# Nanobody variants against a bacterial nucleotidyltransferase domain

A proline in a loop just past the end of a helix marks the site studied here. The target is a bacterial nucleotidyltransferase domain-containing protein, possibly a single domain of it.

Target sequence: MDKQQAINLVRRYADVIRGQFPVRKVVLFGSYAHDTAHEYSDIDVAVLVEHIEGDLLDLEATLFRLGRGVDYRIEPVLREEGHDPSGLTAEILRTGHVVYSAV

Starting nanobody: QVQLVESGGGLVQAGGSLRLACIASGRTSSIKAMAWFRQAPGKEREFVAAIYLLTGFTYYGESVKGRFTISRDNAKNTVYLQMNRLKPEDTAVYFCAAATRPVGLGFLESEFDFWGQGTQVTVSS

Predicted starting complex, target first:
């Protein structure tokens, strides 16, 4: 699977999860974003919301389940926009490919 | 089809509280988000609060943030609006709305497919 095919899958994933999450951005990152992916690489996806509410484990399980309906390789992480003590979200935004952004 | 019925409106003095309820019926499994809007006489309909039914995420209009709380009881297909510290400016008809498609973070009226008839809230000074 090439990078454009991964982007198209992530775009479909963004449409599915927007029905359930107040999505700010969806970002393809990891090996597909760096052009180092191989045939069985995971599709790493960051889902950014303004503020995380509720049980994080349940929310991440929901993101994973919705991804299985699109492509089994989707590996989502839920990130809080504007709260990034590790700097991971900033790195994802700098090096990744933004597939969806809310206004 | 989805049917929405609001209740809990009434007359209350400034500083008081009311709790609105919106009961959904019909094809309720198709609903992704529910919201409250309000319309004062001579004004456009204004977004008040929204909740995503599966995840419980909430959103509030700036004028009600900190005073109003939206909540859900999925077993009863009901969404509530707890309105505290009410002001005369909160006087309006409050409408329940439901979306079966993804909604943007602007919560536009056009994104909501089904609407209730509205319930009157009147806050006296």
């Amino acid at each position: 699977m090439d990078k454009q095919q991964a982007i198209n899958l992530v775009r479909r994933y963004a449409d599915v999860i927007r029905g359930q999450f107040p999505v700010r951005k969806v970002v393809l990152f990891g090996s597909y974003a760096h052009d180092t992916a191989h045939e069985y690489s995971d599709i790493d996806v960051a889902v950014l919301v303004e503020h995380i509410e509720g049980d994080l484990l349940d929310l991440e399980a929901t993101l994973f389940r919705l991804g299985r309906g699109v492509d089994y390789r989707i590996e989502p992480v839920l990130r809080e926009e504007g709260h990034d003590p590790s700097g991971l979200t900033a790195e994802i935004l700098r090096t990744g490919h933004v597939v969806y952004s809310a206004v | 089809q989805v049917q929405l019925v609001e209740s809990g409106g009434g007359l209350v003095q400034a500083g008081g509280s009311l709790r609105l309820a919106c009961i959904a019926s019909g094809r309720t499994s198709s609903i992704k988000a529910m919201a409250w809007f309000r319309q004062a006489p001579g004004k456009e309909r204004e977004f008040v609060a929204a909740i995503y039914l599966l995840t419980g995420f909430t959103y509030y209009g700036e004028s009600v943030k900190g005073r109003f709380t939206i909540s859900r009881d999925n077993a009863k297909n009901t969404v509530y609006l707890q309105m505290n510290r009410l002001k005369p400016e909160d006087t309006a008809v409050y409408f329940c709305a439901a979306a079966t498609r993804p909604v943007g973070l602007g919560f536009l009226e056009s994104e909501f497919d089904f609407w209730g008839q509205g319930t009157q809230v009147t806050v006296s000074s």

Both chains are numbered sequentially, without an antibody numbering scheme. All structures are models, and every effect on binding comes from computation rather than experiment.

The nanobody's CDR2 initially covers that proline, Pro22, and neighbouring Gln20 and Phe21, with CDR1 and CDR3 alongside. Edited residues belong to the nanobody, and the residues they contact belong to the target. Each variant is built on and compared with the baseline, the best design so far.

## 1. Thr55Trp/Phe57Ile/Thr58Asn

In CDR2, Thr55 hydrogen-bonds to the Gln20 backbone, Phe57 lies against Phe21, Pro22, Val49, Ile52, Glu53 and Leu59, and Thr58 hydrogen-bonds to Glu53. Replacing all three is predicted to be strongly damaging. No reliable binding mode emerges. Crowding by tryptophan or loss of the phenyl ring could be responsible, but the edits cannot be separated.

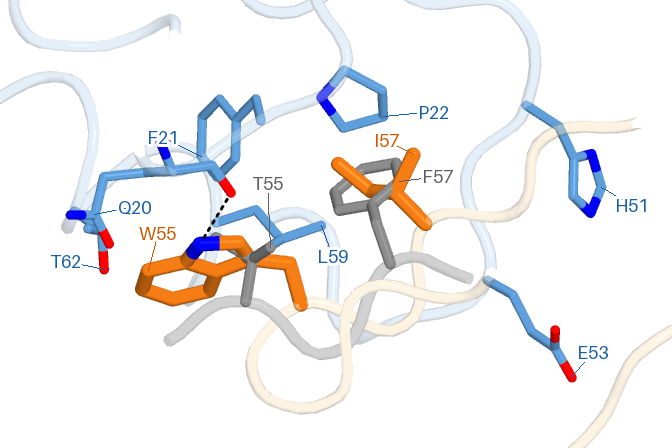
Phe57Ile and Thr55Trp near target Gln20, Phe21 and Leu59, with old side chains gray, new ones orange and target residues blue. These views use one predicted model apiece and draw its polar contacts as dashes; some don't hold up in repeat predictions, and the text doesn't count them.

## 2. Tyr52Phe

Tyr52 of CDR2 rests on Gln20, Phe21 and Pro22. Removing its hydroxyl is predicted to be tolerated, with no clear gain, so the baseline stands. Phenylalanine keeps all three contacts, suggesting that the ring does the work.

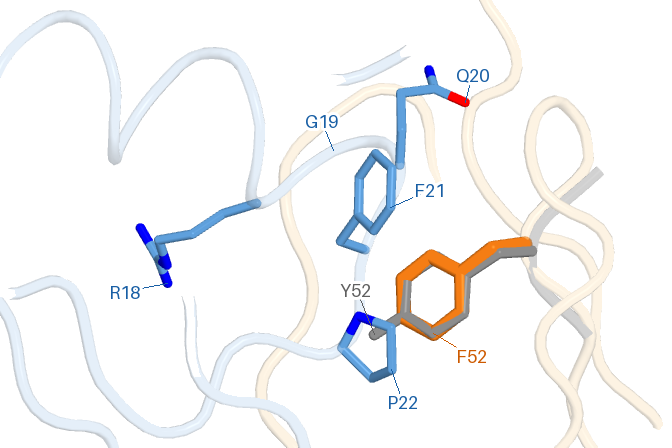
Tyr52Phe beside target Gln20, Phe21 and Pro22.

## 3. Phe57Asp/Thr58Asn/Pro102Ile

These edits replace Phe57 on its largely hydrophobic patch, Thr58 at Glu53, and CDR3's Pro102, which contacts Arg18 and Gly19. The combination is predicted to be severely damaging, and its placement is uncertain. Aspartate seems ill suited to a greasy surface beside acidic Glu53, although its share of the loss is unknown.

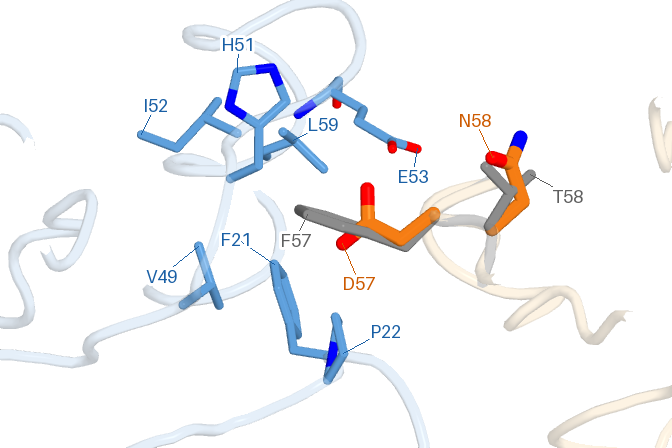
Phe57Asp and Thr58Asn, superimposed on the earlier design's pose, near target Phe21, Ile52 and Glu53.

## 4. Pro102Tyr

A large aromatic residue replaces the proline next to Arg18 and Gly19. This is predicted to be damaging. The model yields no dependable complex, perhaps because CDR3 loses proline's backbone constraint.

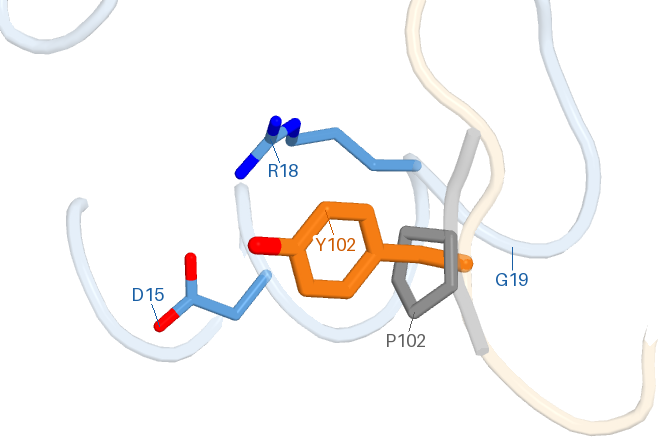
Pro102Tyr near target Asp15, Arg18 and Gly19.

## 5. Pro102Gln

The same proline, against Arg18 and Gly19, becomes a flexible polar residue. Glutamine too is predicted to be damaging, and the docking is unresolved. Losses with two such different side chains point to proline's compact, rigid ring as the useful feature.

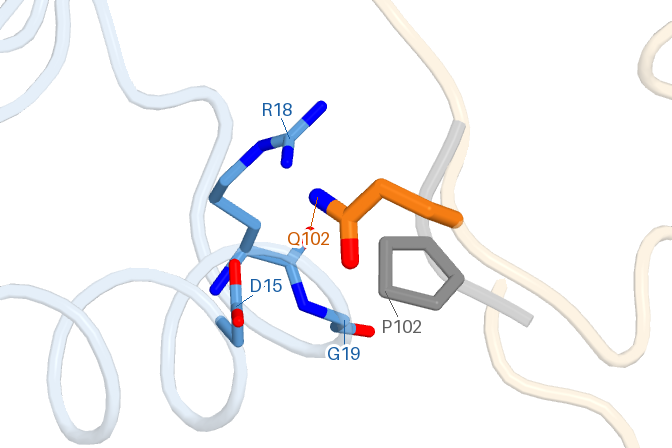
Pro102Gln alongside target Asp15, Arg18 and Gly19.

## 6. Tyr52Lys/Thr58Val/Pro102Gln

This variant removes the ring over Gln20 to Pro22, the threonine hydroxyl near Glu53 and the proline at Arg18. The predicted effect is highly damaging, with no trustworthy interface. Since Pro102Gln alone costs less, one or both CDR2 edits probably add to the harm.

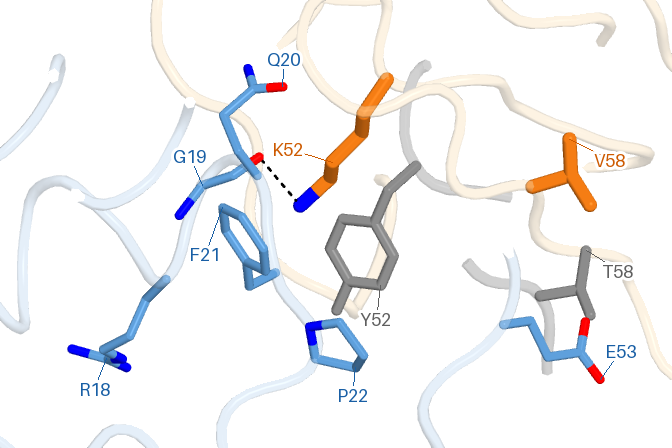
Tyr52Lys and Thr58Val with target Gln20, Phe21, Pro22 and Glu53.

## 7. Tyr52His

Histidine replaces the tyrosine lying across Gln20, Phe21 and Pro22. The exchange is predicted to be strongly damaging, and the nanobody finds no convincing position. Aromaticity alone appears insufficient: a smaller, more polar ring may cover this surface less well than tyrosine or phenylalanine.

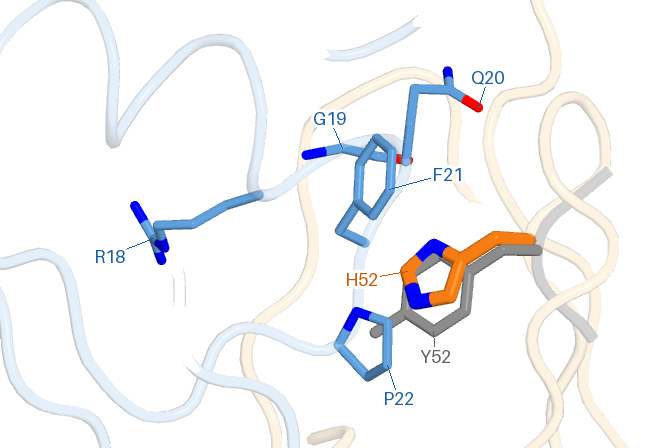
Tyr52His next to target Gln20, Phe21 and Pro22.

## 8. Lys32Asn

Lys32 in CDR1 contacts only Gly19. Asparagine here is predicted to be advantageous and enters the baseline. It keeps that contact and adds a hydrogen bond to Gln20. In CDR2, Tyr52 now reaches Gly19, while Leu54 gains a backbone hydrogen bond to Gln20 and packing against Thr62. The short amide plausibly lets both loops settle closer to the helix end.

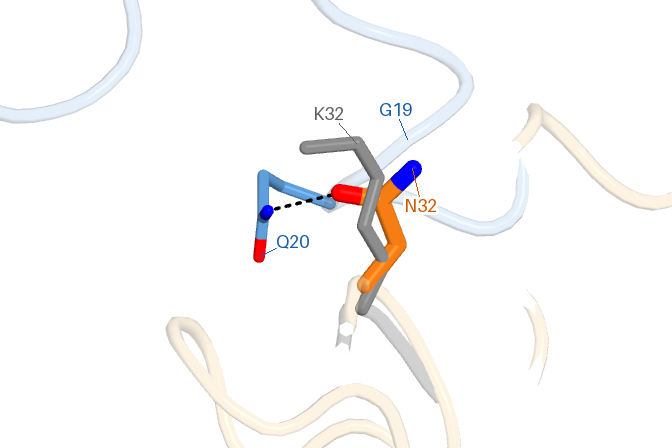
Lys32Asn with target Gly19 and Gln20.

## 9. Tyr59Ala/Arg101Gly/Gly104Asn

The nanobody's Tyr59 lies on Pro22 and hydrogen-bonds to Glu50, whereas Arg101 and Gly104 in CDR3 have no persistent contacts. Together the edits are predicted to be advantageous, and all three are carried forward.

Ala59 loses steady contact and Gly101 only grazes Gly19, but Asn104 hydrogen-bonds to the target's Arg18 and Tyr100. The nanobody's Val103 gains a backbone-to-backbone hydrogen bond with Arg18, and its Leu105 reaches Val23. A better seated CDR3 may explain the gain, though no single edit can be credited.

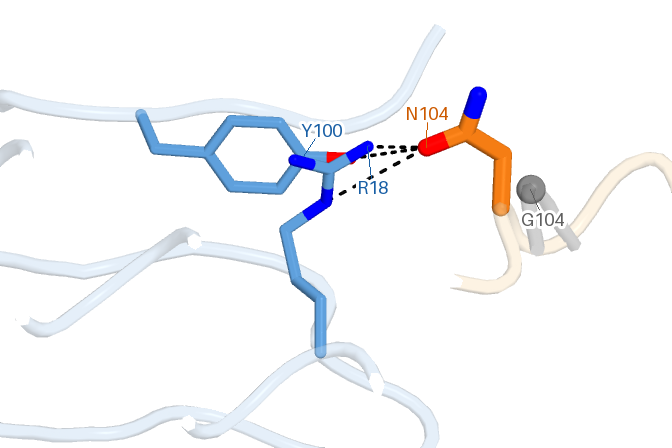
Gly104Asn beside target Arg18 and Tyr100.

## 10. Tyr52Gly

Tyr52 now spans Gly19 through Pro22. Deleting its side chain is predicted to be severely damaging and leaves no well-defined complex. Glycine presumably opens a gap in the middle of the interface and may also loosen CDR2.

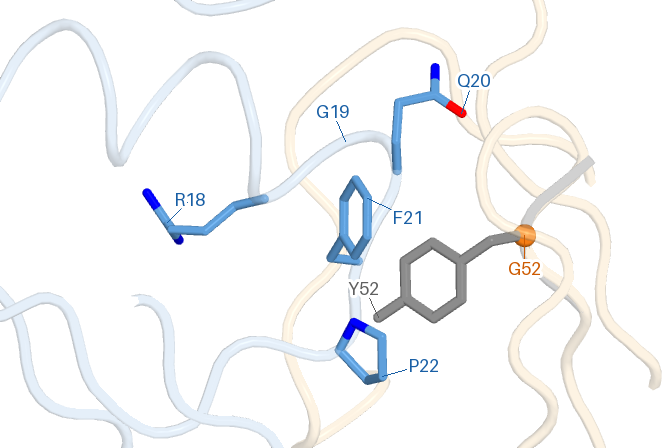
Tyr52Gly, overlaid on the earlier design's pose, with target Arg18 through Pro22.

## 11. Tyr52Phe/Leu54Phe/Leu105Asn

Tyr52 covers Gly19 through Pro22, Leu54 meets Gln20 and Thr62, and Leu105 lies on the target's Pro22, Val23, Arg24 and Ala102. The triple edit is predicted to be strongly damaging, and no credible arrangement results. Because Tyr52Phe was tolerated on an earlier baseline, added bulk at 54 or lost hydrophobicity at 105 is the likelier cause.

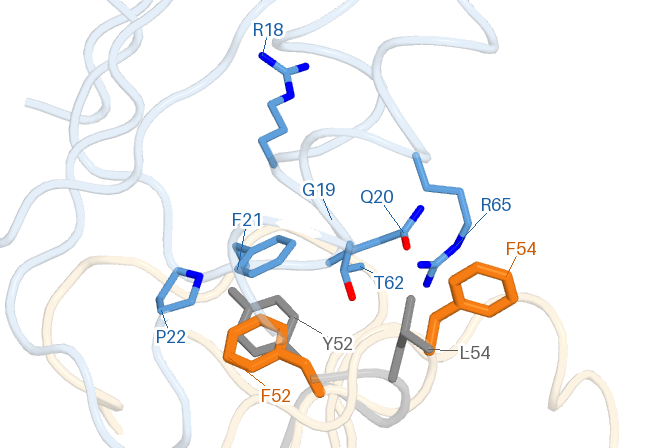
Tyr52Phe and Leu54Phe near target Gln20, Pro22 and Thr62.

## 12. Thr58Leu/Pro102Asp/Leu105Ile

By now Thr58 only brushes Glu53, while Pro102 rests on Arg18 and Leu105 covers Pro22 to Arg24 and the target's Ala102. A strongly damaging effect is predicted for this set.

Leu58 remains marginal and Asp102 forms a salt bridge with Arg18. Ile105 trades all of leucine's contacts for the target's Val103, and CDR2 contacts are reshuffled. The charge pair apparently cannot offset the other changes, which include losing both proline and the leucine packing.

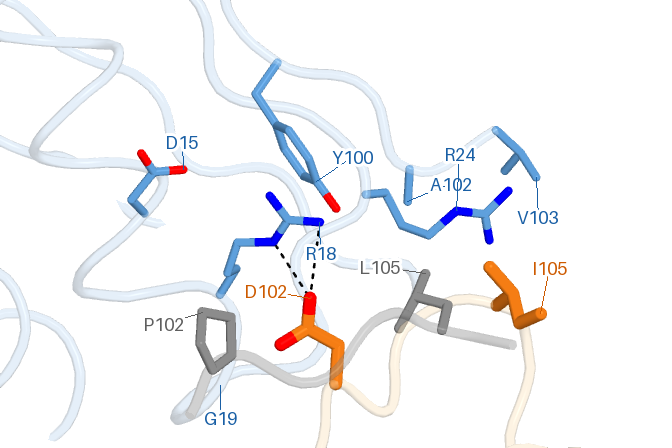
Leu105Ile and Pro102Asp among target Arg18, Arg24, Ala102 and Val103.

## 13. Leu105Tyr

Here Leu105 alone is replaced, at its contact with the target's Pro22, Val23, Arg24 and Ala102. Tyrosine is predicted to be highly damaging. It packs against and hydrogen-bonds to Arg24 and Glu50 but leaves the other three residues, and Leu54 loses Thr62. Despite further polar contacts elsewhere, the result suggests that leucine's nonpolar fit matters more.

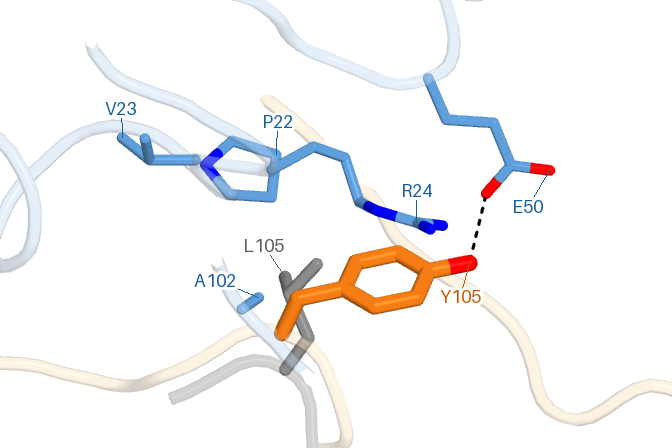
Leu105Tyr with target Pro22, Arg24, Glu50 and Ala102.

## 14. Asn104Ser

Asn104 hydrogen-bonds to the target's Arg18 and Tyr100. Shortening it to serine is predicted to be advantageous, and the baseline takes up the edit. Ser104 makes only a glancing contact with Arg18, and Leu105 loses Val23. The contacts do not explain the gain, but asparagine's hydrogen bonds appear dispensable.

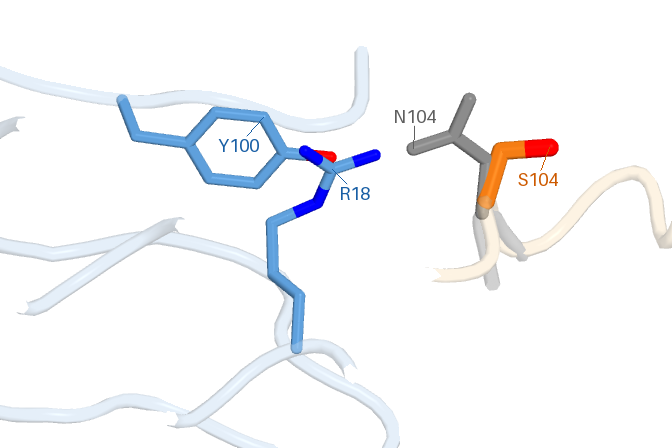
Asn104Ser near target Arg18 and Tyr100.

## 15. Glu111Asp

Glu111 in CDR3 has no lasting contact with the target. The shorter acid is predicted to be advantageous and is retained. Asp111 also stays clear of the target, but Pro102 now touches Asp15, hinting at an indirect effect on loop shape.

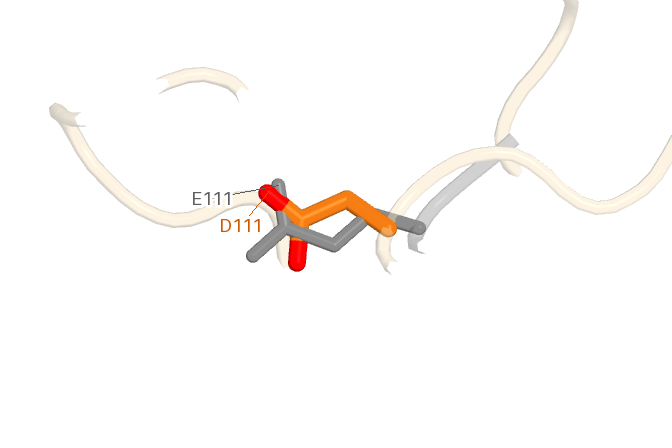
Glu111Asp, with no target residue close enough to be drawn.

## 16. Tyr52Arg

Arginine replaces the ring covering Gly19 through Pro22. The edit is predicted to be damaging. Arg52 still packs against Gln20, Phe21 and Pro22, and it hydrogen-bonds to the backbone of Arg18, Gly19 and Phe21. Those bonds may not repay the cost of burying a charge where a hydrophobic ring fits.

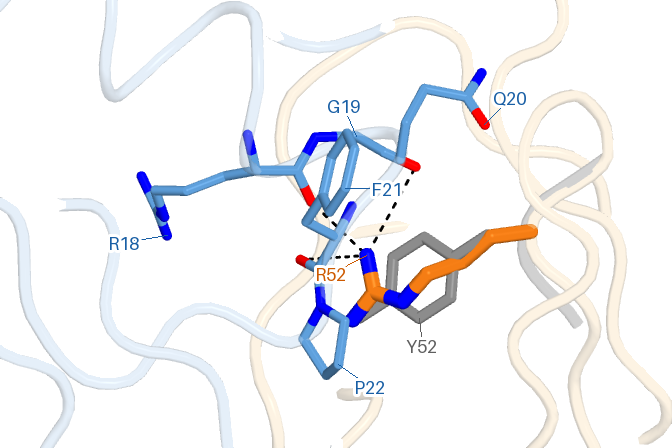
Tyr52Arg against target Arg18 through Pro22.

## 17. Phe57Tyr

Phe57 contacts Phe21, Pro22, Ile52, Glu53 and Leu59. An added hydroxyl is predicted to be tolerated without clear benefit, so phenylalanine stays. Tyr57 hydrogen-bonds to the backbone of His51 and Glu53 but loses Ile52, changes that may roughly cancel.

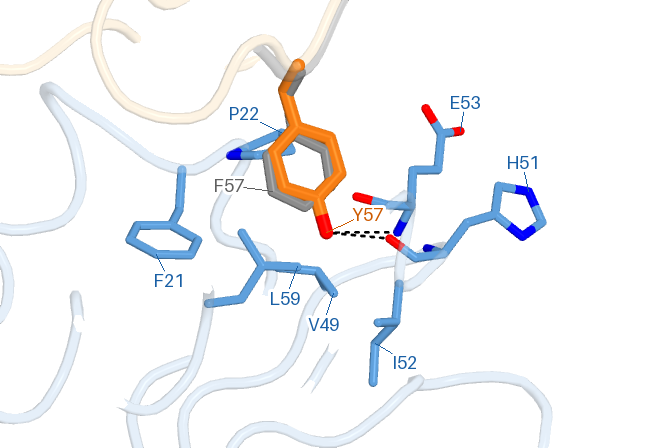
Phe57Tyr among target Phe21, His51, Ile52, Glu53 and Leu59.

## 18. Val103Tyr

The nanobody's Val103 forms a backbone-to-backbone hydrogen bond with Arg18. Tyrosine in its place is predicted to be severely damaging. Tyr103 lies on Gly19, the backbone bond disappears and Pro102 loses Asp15. The bulky ring probably shifts this stretch of CDR3.

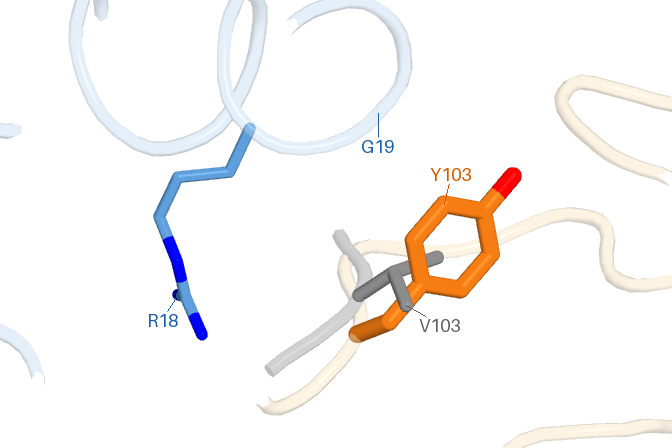
Val103Tyr beside target Arg18 and Gly19.

## The final design and what the target asks of a binder

The best design is variant 15, which carries Lys32Asn/Tyr59Ala/Arg101Gly/Gly104Ser/Glu111Asp. Its interface is modelled with confidence, and its predicted binding is far better than that of the starting nanobody.

Final nanobody: QVQLVESGGGLVQAGGSLRLACIASGRTSSINAMAWFRQAPGKEREFVAAIYLLTGFTAYGESVKGRFTISRDNAKNTVYLQMNRLKPEDTAVYFCAAATGPVSLGFLESDFDFWGQGTQVTVSS

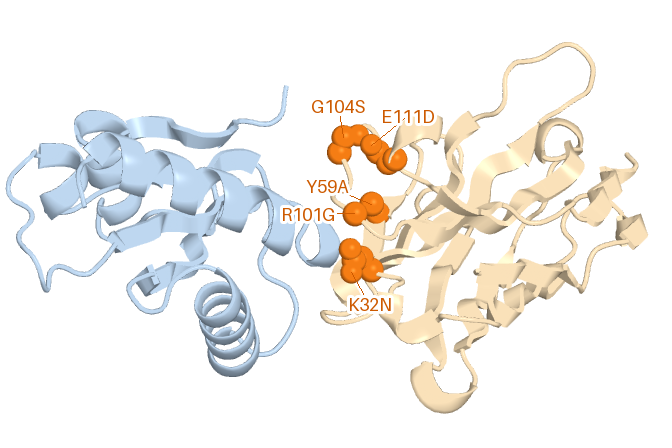
The final complex, with the target pale blue, the nanobody pale orange and side chains that differ from the start as orange spheres.

The predictions favor a binder that wraps the target's Arg18 to Pro22 segment. Nanobody position 52 needs a six-membered aromatic ring, and position 57 accepts phenylalanine or tyrosine against the target's Phe21 and Leu59. Asparagine at 32 supplies a hydrogen bond to Gln20, which Leu54 and Thr55 also engage, although neither was varied alone.

In CDR3, the models favor proline at 102, valine at 103 with its backbone bonded to Arg18, and leucine at 105 over Pro22 and Arg24. Serine is preferred to asparagine at 104, and aspartate to glutamate at 111.

The predictions argue against small, polar or charged residues at 52, replacing the nanobody's Pro102, and tyrosine at 103 or 105. Extra hydrogen bonds or salt bridges bring no predicted gain when they come at the expense of these close-fitting side chains.